# Minibinder replacements against a bacterial ribonuclease P protein component

The target was a bacterial ribonuclease P protein component.

Target sequence: MVASAPLLKRRFSFRRHERLRRRKDYELAFRHGSRRHTQNFTIILRPNGLKFSRLGVTVGKKVGNAVKRNRVKRCLREFFRLHKHKLPPSHDLVIVAKKDAATLAYNDVREELAAVLVRNNCI

Starting binder: QDEEIDDDFFDSEKYYYFIIVNGKKLRFDDFADFVIEISKLIEANISFEAYISSDPNGKIPVGFFFYNQ

Computed backbone of the complex, before any changes:
């Protein structure tokens, strides 16, 4: 059995430096970012000048209780983790979940986001 | 200062969100709705001011001052 899992984990990781965590960076994205919309998400993209992209997630209270909101956050982080190499490079990405986002299974989230974020929707 | 925040910061029950359009102050209790409305105003090229307050009447702004020139 060949143990190549460490290489796959690093390629598909979601590291602390890949999180959008500073208030100023959220403000810059909200103020100056380009916007894309889907049925269940508003997506904001802003070039960041770094060698990697970063993800910020925002899940509103209308989505549901903490369990439902945390599930949506996990789906968005999983999407970024798995597909970040196919997303716009060197961008801050903020994904805002709308009220019905918790009704989606992960594959529905992936398809909806890929339609606006991945060239040719090839994931 | 460059404060670190987590993605739960915007879900705090302590904050109220305000958008001023043509002198009218609109209050939002939900950060996602606030951001969605700002996006609509920007895309429509409508001038606005937006801010967050810990006060339910929006008298004491505490951050996230967005405006369209």
């Amino acid at each position: 059995m060949v143990a190549s899992a460490p290489l796959l984990k690093r390629r598909f990781s979601f590291r602390r430096h890949e999180r959008l965590r500073r208030r100023k960076d959220y403000e810059l994205a909200f103020r100056h970012g380009s916007r894309r919309h889907t049925q269940n998400f508003t997506i904001i993209l802003r070039p960041n000048g770094l060698k990697f992209s970063r993800l910020g997630v925002t899940v509103g209270k209308k989505v549901g209780n903490a369990v439902k909101r945390n599930r949506v956050k996990r789906c968005l982080r999983e999407f970024f983790r798995l597909h970040k190499h196919k997303l716009p490079p060197s961008h801050d990405l903020v994904i805002v979940a709308k009220k019905d986002a918790a009704t989606l299974a992960y594959n529905d989230v992936r398809e909806e986001l890929a339609a606006v974020l991945v060239r040719n929707n090839c994931i | 200062q460059d404060e670190e925040i987590d993605d739960d910061f915007f879900d705090s029950e302590k904050y109220y969100y305000f958008i001023i359009v043509n002198g009218k102050k609109l209050r939002f209790d939900d950060f996602a709705d606030f951001v969605i409305e700002i996006s609509k105003l920007i895309e429509a090229n409508i001038s606005f001011e937006a801010y967050i307050s810990s006060d339910p009447n929006g008298k004491i702004p505490v951050g996230f001052f967005f405006y369209n020139q």

Nothing was measured: the structures were computed, and every effect on binding reflects how a structure prediction model judged the interface.

## The binder's helix and its surroundings

Step 1, D30H, in the loop before the binder's helix, was a predicted loss. The aspartate had rested against target G60 and hydrogen-bonded to the backbone of K61. With histidine, the model could not place the binder reliably. A small, negative side chain may suit this lysine-rich loop better than a ring.

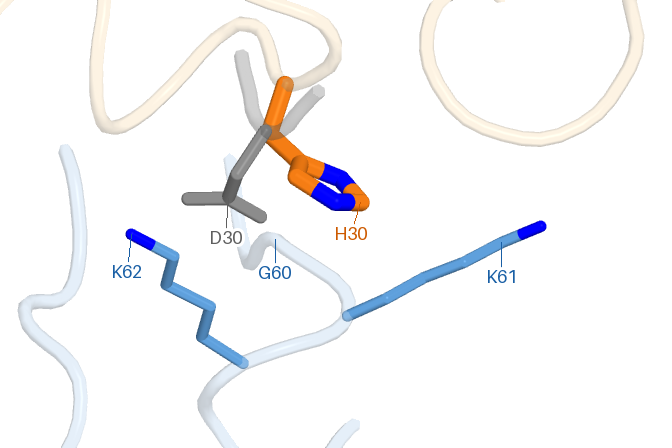
D30H beside target G60, K61 and K62, with the old side chain gray, the new one orange and target residues blue. In every panel, a dashed line is a polar contact in that particular model; the description keeps to bonds found in a majority of the models.

Step 2, I38T, in the helix, gave a large predicted gain and became the baseline. Both side chains only grazed target R35, so the local contacts did not explain it. Elsewhere, binder F10 gained packing on target T58, binder D11 formed a salt bridge with target R69, and binder V35 left target F30. The smaller, polar threonine may have let the binder settle differently.

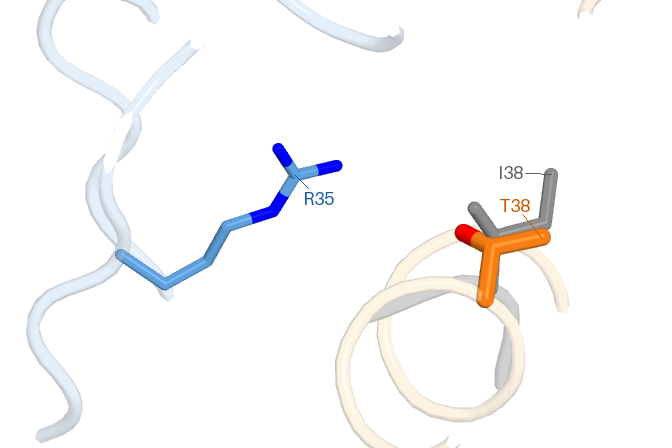
I38T beside target R35.

Step 3, G63L, in the binder's fourth strand, left predicted binding about the same. Glycine had hardly reached target R23 and E27, while leucine packed against R23. The added contact brought no evident benefit, and the baseline stood.

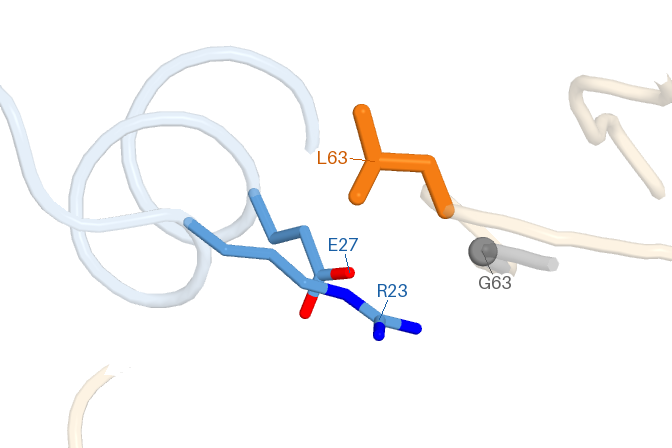
G63L near target R23 and E27.

Step 4, I42T, in the helix, was predicted to be neutral. Isoleucine had brushed target F30 and R35, and threonine made no lasting contact, although binder V35 and T38 gained hydrogen bonds to R35. The isoleucine appeared dispensable, but the replacement was not kept.

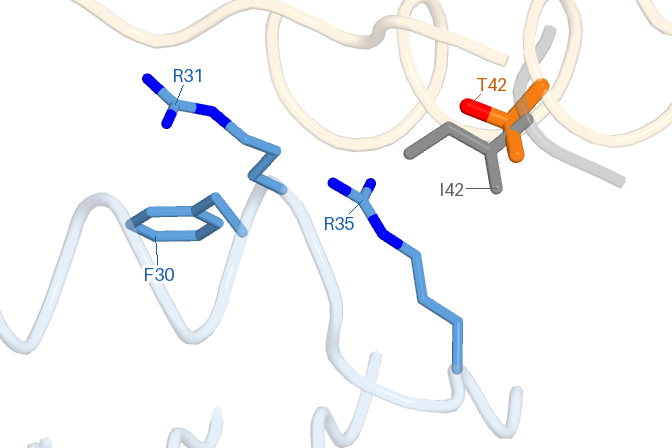
I42T near target F30, R31 and R35.

Step 5 combined S12A in the N-terminal loop with F31V in the helix, with no clear predicted change. Position 12 only skimmed target K61 either way. Binder F31 had packed on target F30 and T58; valine kept T58, while binder V35 took up contact with F30. That exchange may have offset the missing ring. Neither replacement was retained.

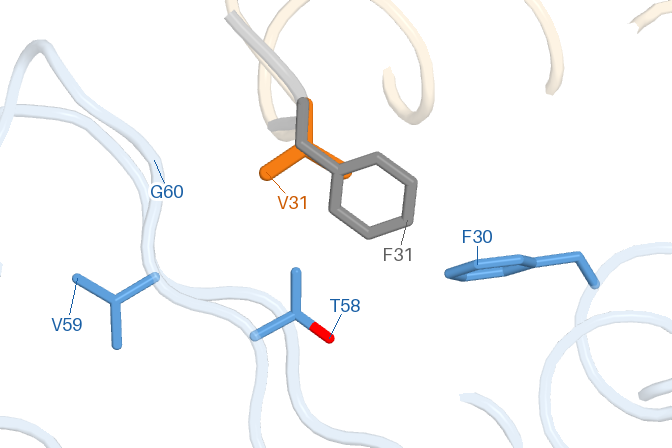
F31V near target F30, T58, V59 and G60.

## The acidic N-terminal loop and other contact sites

Step 6 paired E3M in the N-terminal loop with F66W in the fourth strand and was predicted to weaken binding. Methionine preserved the backbone hydrogen bond to target R23 but lost the glutamate's salt bridge and packing there. Tryptophan packed on target R31, which phenylalanine had scarcely reached. The missing charge was a plausible cause, though the two replacements were not separated.

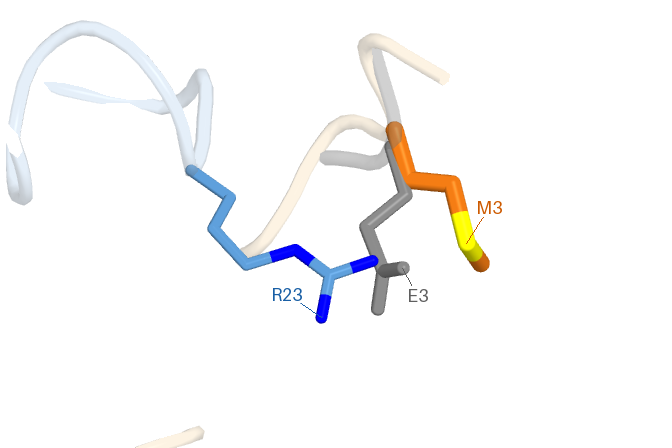
E3M beside target R23.

Step 7, D8N with E13M, both in the N-terminal loop, was predicted to destabilize the complex. The salt bridge from position 8 to target K73 became a hydrogen bond, and methionine packed on target K61, where glutamate had made only slight contact. Binder D30 also lost its bond to the backbone of target K62. Removing two negative charges near lysines probably hurt, though neither could be blamed alone.

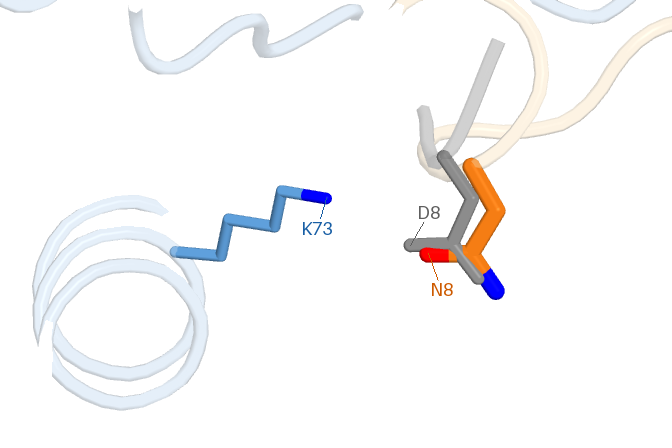
D8N beside target K73.

Step 8, I42M, in the helix, produced a predicted loss. Methionine packed on target R35 more fully than isoleucine had, and binder F65 gained a backbone hydrogen bond to target R31. However, binder D11 lost its packing and salt bridge with target R69. Since threonine had been tolerated, the longer side chain may have nudged the binder out of position.

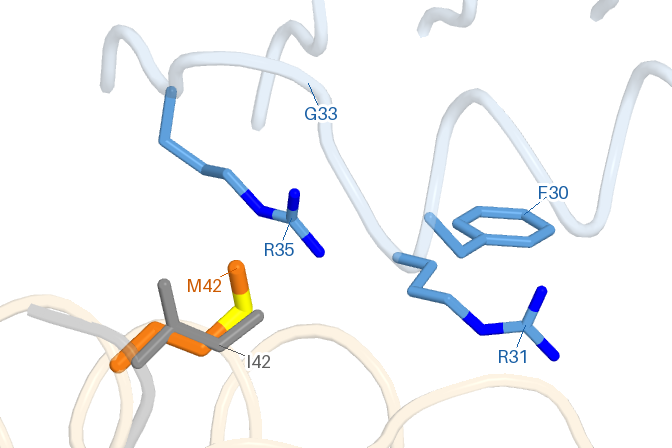
I42M near target F30, R31, G33 and R35.

Step 9 made two loop replacements, D11R and D30L, and was predicted to weaken binding greatly. Binder D11 had formed salt bridges with target R69 and K73, and D30 had hydrogen-bonded to the backbone of target K61 and K62. The variant had no dependable placement. Arginine would bring like charges together, and leucine's side chain cannot accept hydrogen bonds, so either could have contributed.

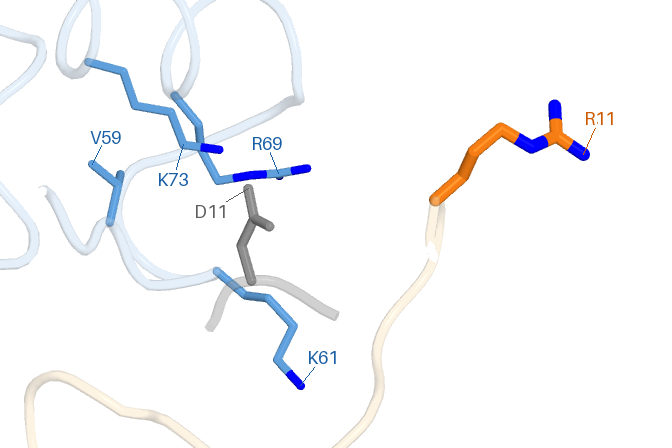
D11R, with the variant laid onto the earlier design's pose, near target V59, K61, R69 and K73.

Step 10, Y15E, in the N-terminal loop, was a predicted loss. Tyrosine had lain at the edge of target K61, whereas glutamate formed a salt bridge with target R23 in a shifted binding position. Binder E3 lost its backbone hydrogen bond and salt bridge to R23, and binder E4 lost its salt bridge to target R16. The new acid seemed to compete with existing anchors.

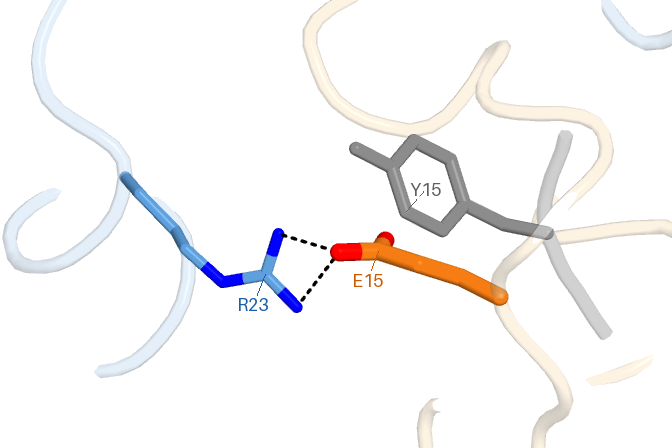
Y15E beside target R23.

Step 11, E3D in the N-terminal loop with I42W in the helix, was predicted to destabilize the complex. The shorter acid kept the backbone bond to target R23 but moved its salt bridge to R22. Tryptophan packed on target R35 and hydrogen-bonded to the backbone of R31, while binder D11 stopped packing on target R69. This resembled I42M and suggested a cost to bulk at position 42, although E3D may have shared responsibility.

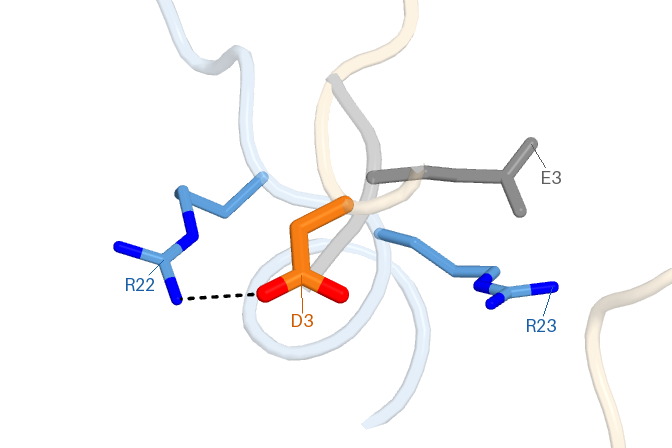
E3D beside target R22 and R23.

Step 12 joined F10K in the N-terminal loop to F66L in the fourth strand, for a predicted loss. Binder F10 had packed on target Y26, F30 and T58, but lysine held no stable contact. Position 66 remained marginal to target R31. The binder shifted, losing the bonds from E3 to target R23 and the packing of I5 on target Y26. Loss of the aromatic anchor seemed the likelier cause, though it was not tested alone.

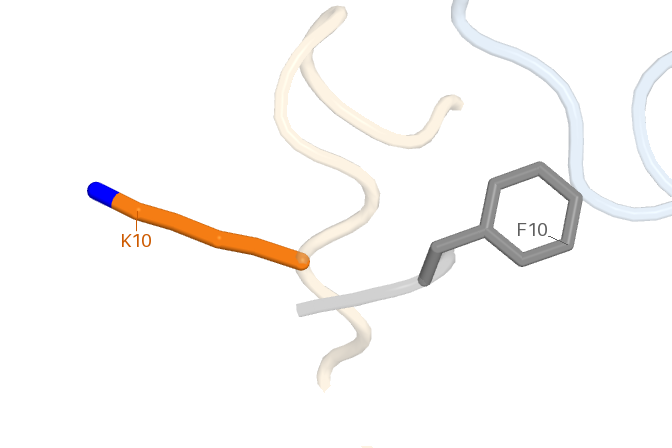
F10K, with the old binder laid onto the new pose and no target residue close enough to draw.

Step 13, Q1E at the N-terminus with V35R in the helix, gave a large predicted loss. Binder Q1 had made no consistent contact, while V35 had packed on target T42 and V96. The model found no reliable arrangement for the variant. A long, positive side chain on that compact patch was the more plausible problem, but the pairing left this uncertain.

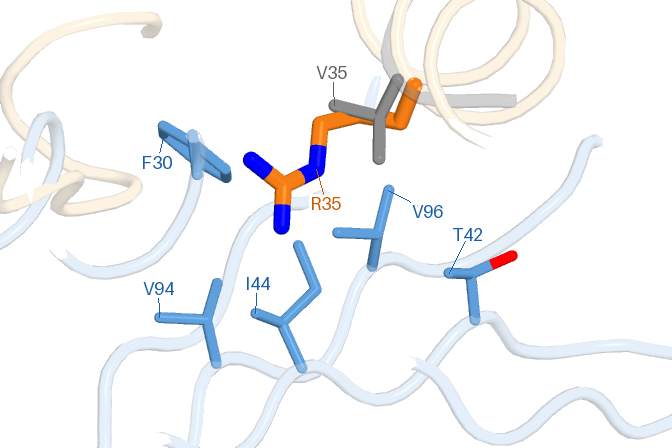
V35R, with the variant laid onto the earlier design's pose, near target F30, T42, I44, V94 and V96.

Step 14, D11A in the N-terminal loop with G63L in the fourth strand, was predicted to strengthen binding, and both entered the baseline. Alanine gave up the salt bridges to target R69 and K73 but packed on G60 and R69. Leucine again packed on target R23. Binder V35, T38 and I42 gained contacts with target R35, while D30 lost its bond to the backbone of target K61. G63L alone had been neutral, which pointed to D11A or the combination. A close fit at position 11 may have mattered more than charge.

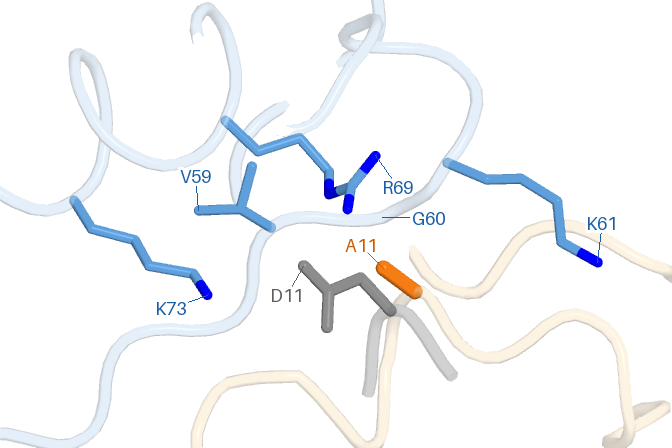
D11A near target V59, G60, K61, R69 and K73.

## The start of the helix and the fourth strand

Step 15, A32Y with F34W, both in the helix, made no appreciable predicted difference. Alanine had only grazed target V96, A97 and K98; tyrosine packed on V96 and K98 and hydrogen-bonded to target T42 and K98. Position 34 had no persistent contact either way. Binder V35, I36 and I42 each lost some packing, perhaps cancelling the additions, and the baseline was unchanged.

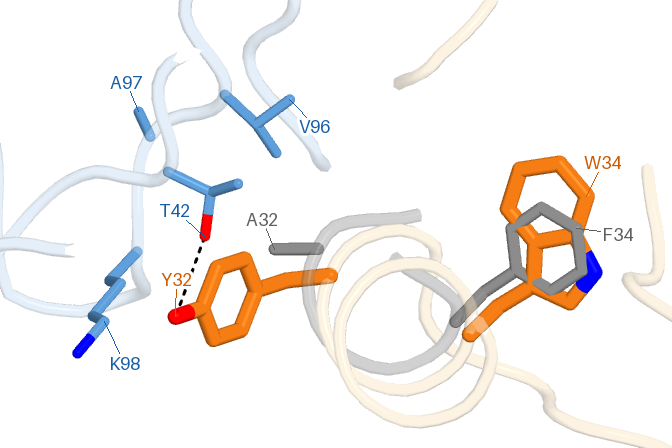
A32Y and F34W, with target T42, V96, A97 and K98.

Step 16, F64S, in the fourth strand, was predicted to destabilize the complex severely. Phenylalanine had packed on target R23 and E27, whereas serine merely brushed R31. The binder moved, and its E3, D7 and F10 lost contacts with target R23, K73 and T58, respectively. In this baseline, the ring appeared to help hold the binder's orientation.

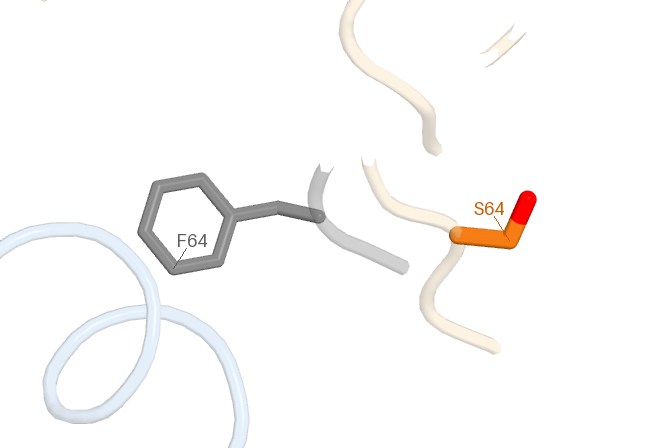
F64S, with the old binder laid onto the new pose and no target residue close enough to draw.

Step 17 combined A32Y in the helix with F64S in the strand and was predicted to bind about as well as the baseline. Tyrosine hydrogen-bonded to target T42 and packed on V96, A97 and K98. Position 64 traded its packing for a backbone hydrogen bond to target E27. Compared with F64S alone, A32Y made up the large predicted loss, perhaps by supplying an alternative anchor. The pair was not carried forward.

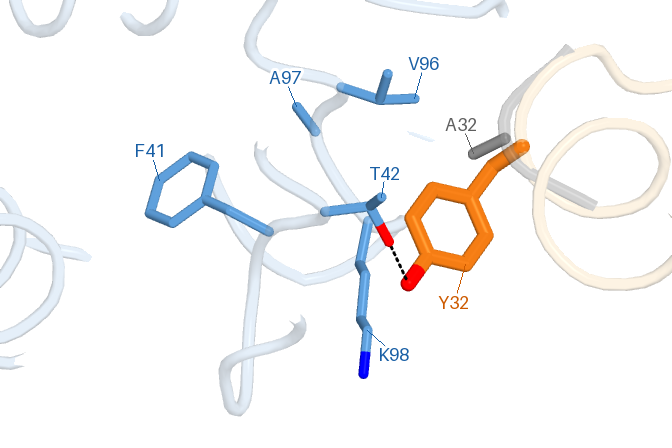
A32Y near target F41, T42, V96, A97 and K98.

Step 18, A32E, in the helix, was predicted to weaken binding. Reaching further than alanine, glutamate packed on target K98 and K99 and hydrogen-bonded to the K99 backbone, but formed no salt bridge. Binder I36 lost target K98, and binder E43 lost its hydrogen bond to target H37. Step 17 had lost these too, so glutamate's lack of tyrosine-like contacts with target T42 and V96 may have been the difference.

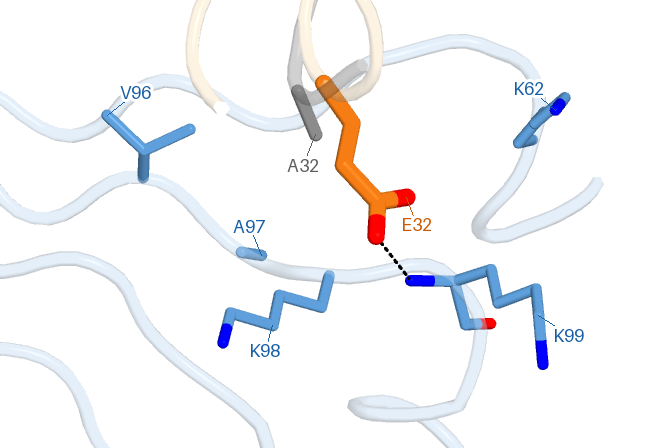
A32E near target K62, V96, A97, K98 and K99.

## The complex as a whole

The best design came from step 14 and carried D11A, I38T and G63L. It showed a large predicted gain over the start, with a confidently modelled interface.

Final binder: QDEEIDDDFFASEKYYYFIIVNGKKLRFDDFADFVIETSKLIEANISFEAYISSDPNGKIPVLFFFYNQ

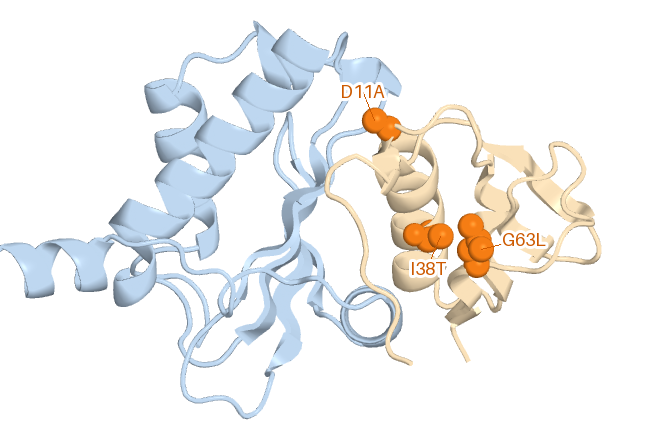
The whole final complex, with the target pale blue, the binder pale orange and side chains that differ from the start as orange spheres.

## What the target wants from a binder

The predictions favored an acidic N-terminal loop against the target's basic surface: binder E3 with R23, E4 with R16 and R21, D7 with R77, and D8 with K73. They also favored keeping binder D30 beside the target's K61–K62 loop. Negative charge needed the right location, since new glutamates at binder positions 15 and 32 were predicted losses.

Hydrophobic side chains carried the rest of the modelled core: binder I5 and F10 on target Y26, F31 around target F30, T58 and V96, V35 on target T42 and V96, and F64 on target R23 and E27. Valine was tolerated at binder position 31, in a paired replacement. The predictions also favored threonine at position 38, near target R35, and alanine at 11 together with leucine at 63.

They argued against lengthening binder position 42 or removing the ring at 64 without compensation such as Y32. On the weaker evidence of paired replacements, they also disfavored neutralizing binder positions 3 and 8 or putting positive side chains at 10, 11 and 35.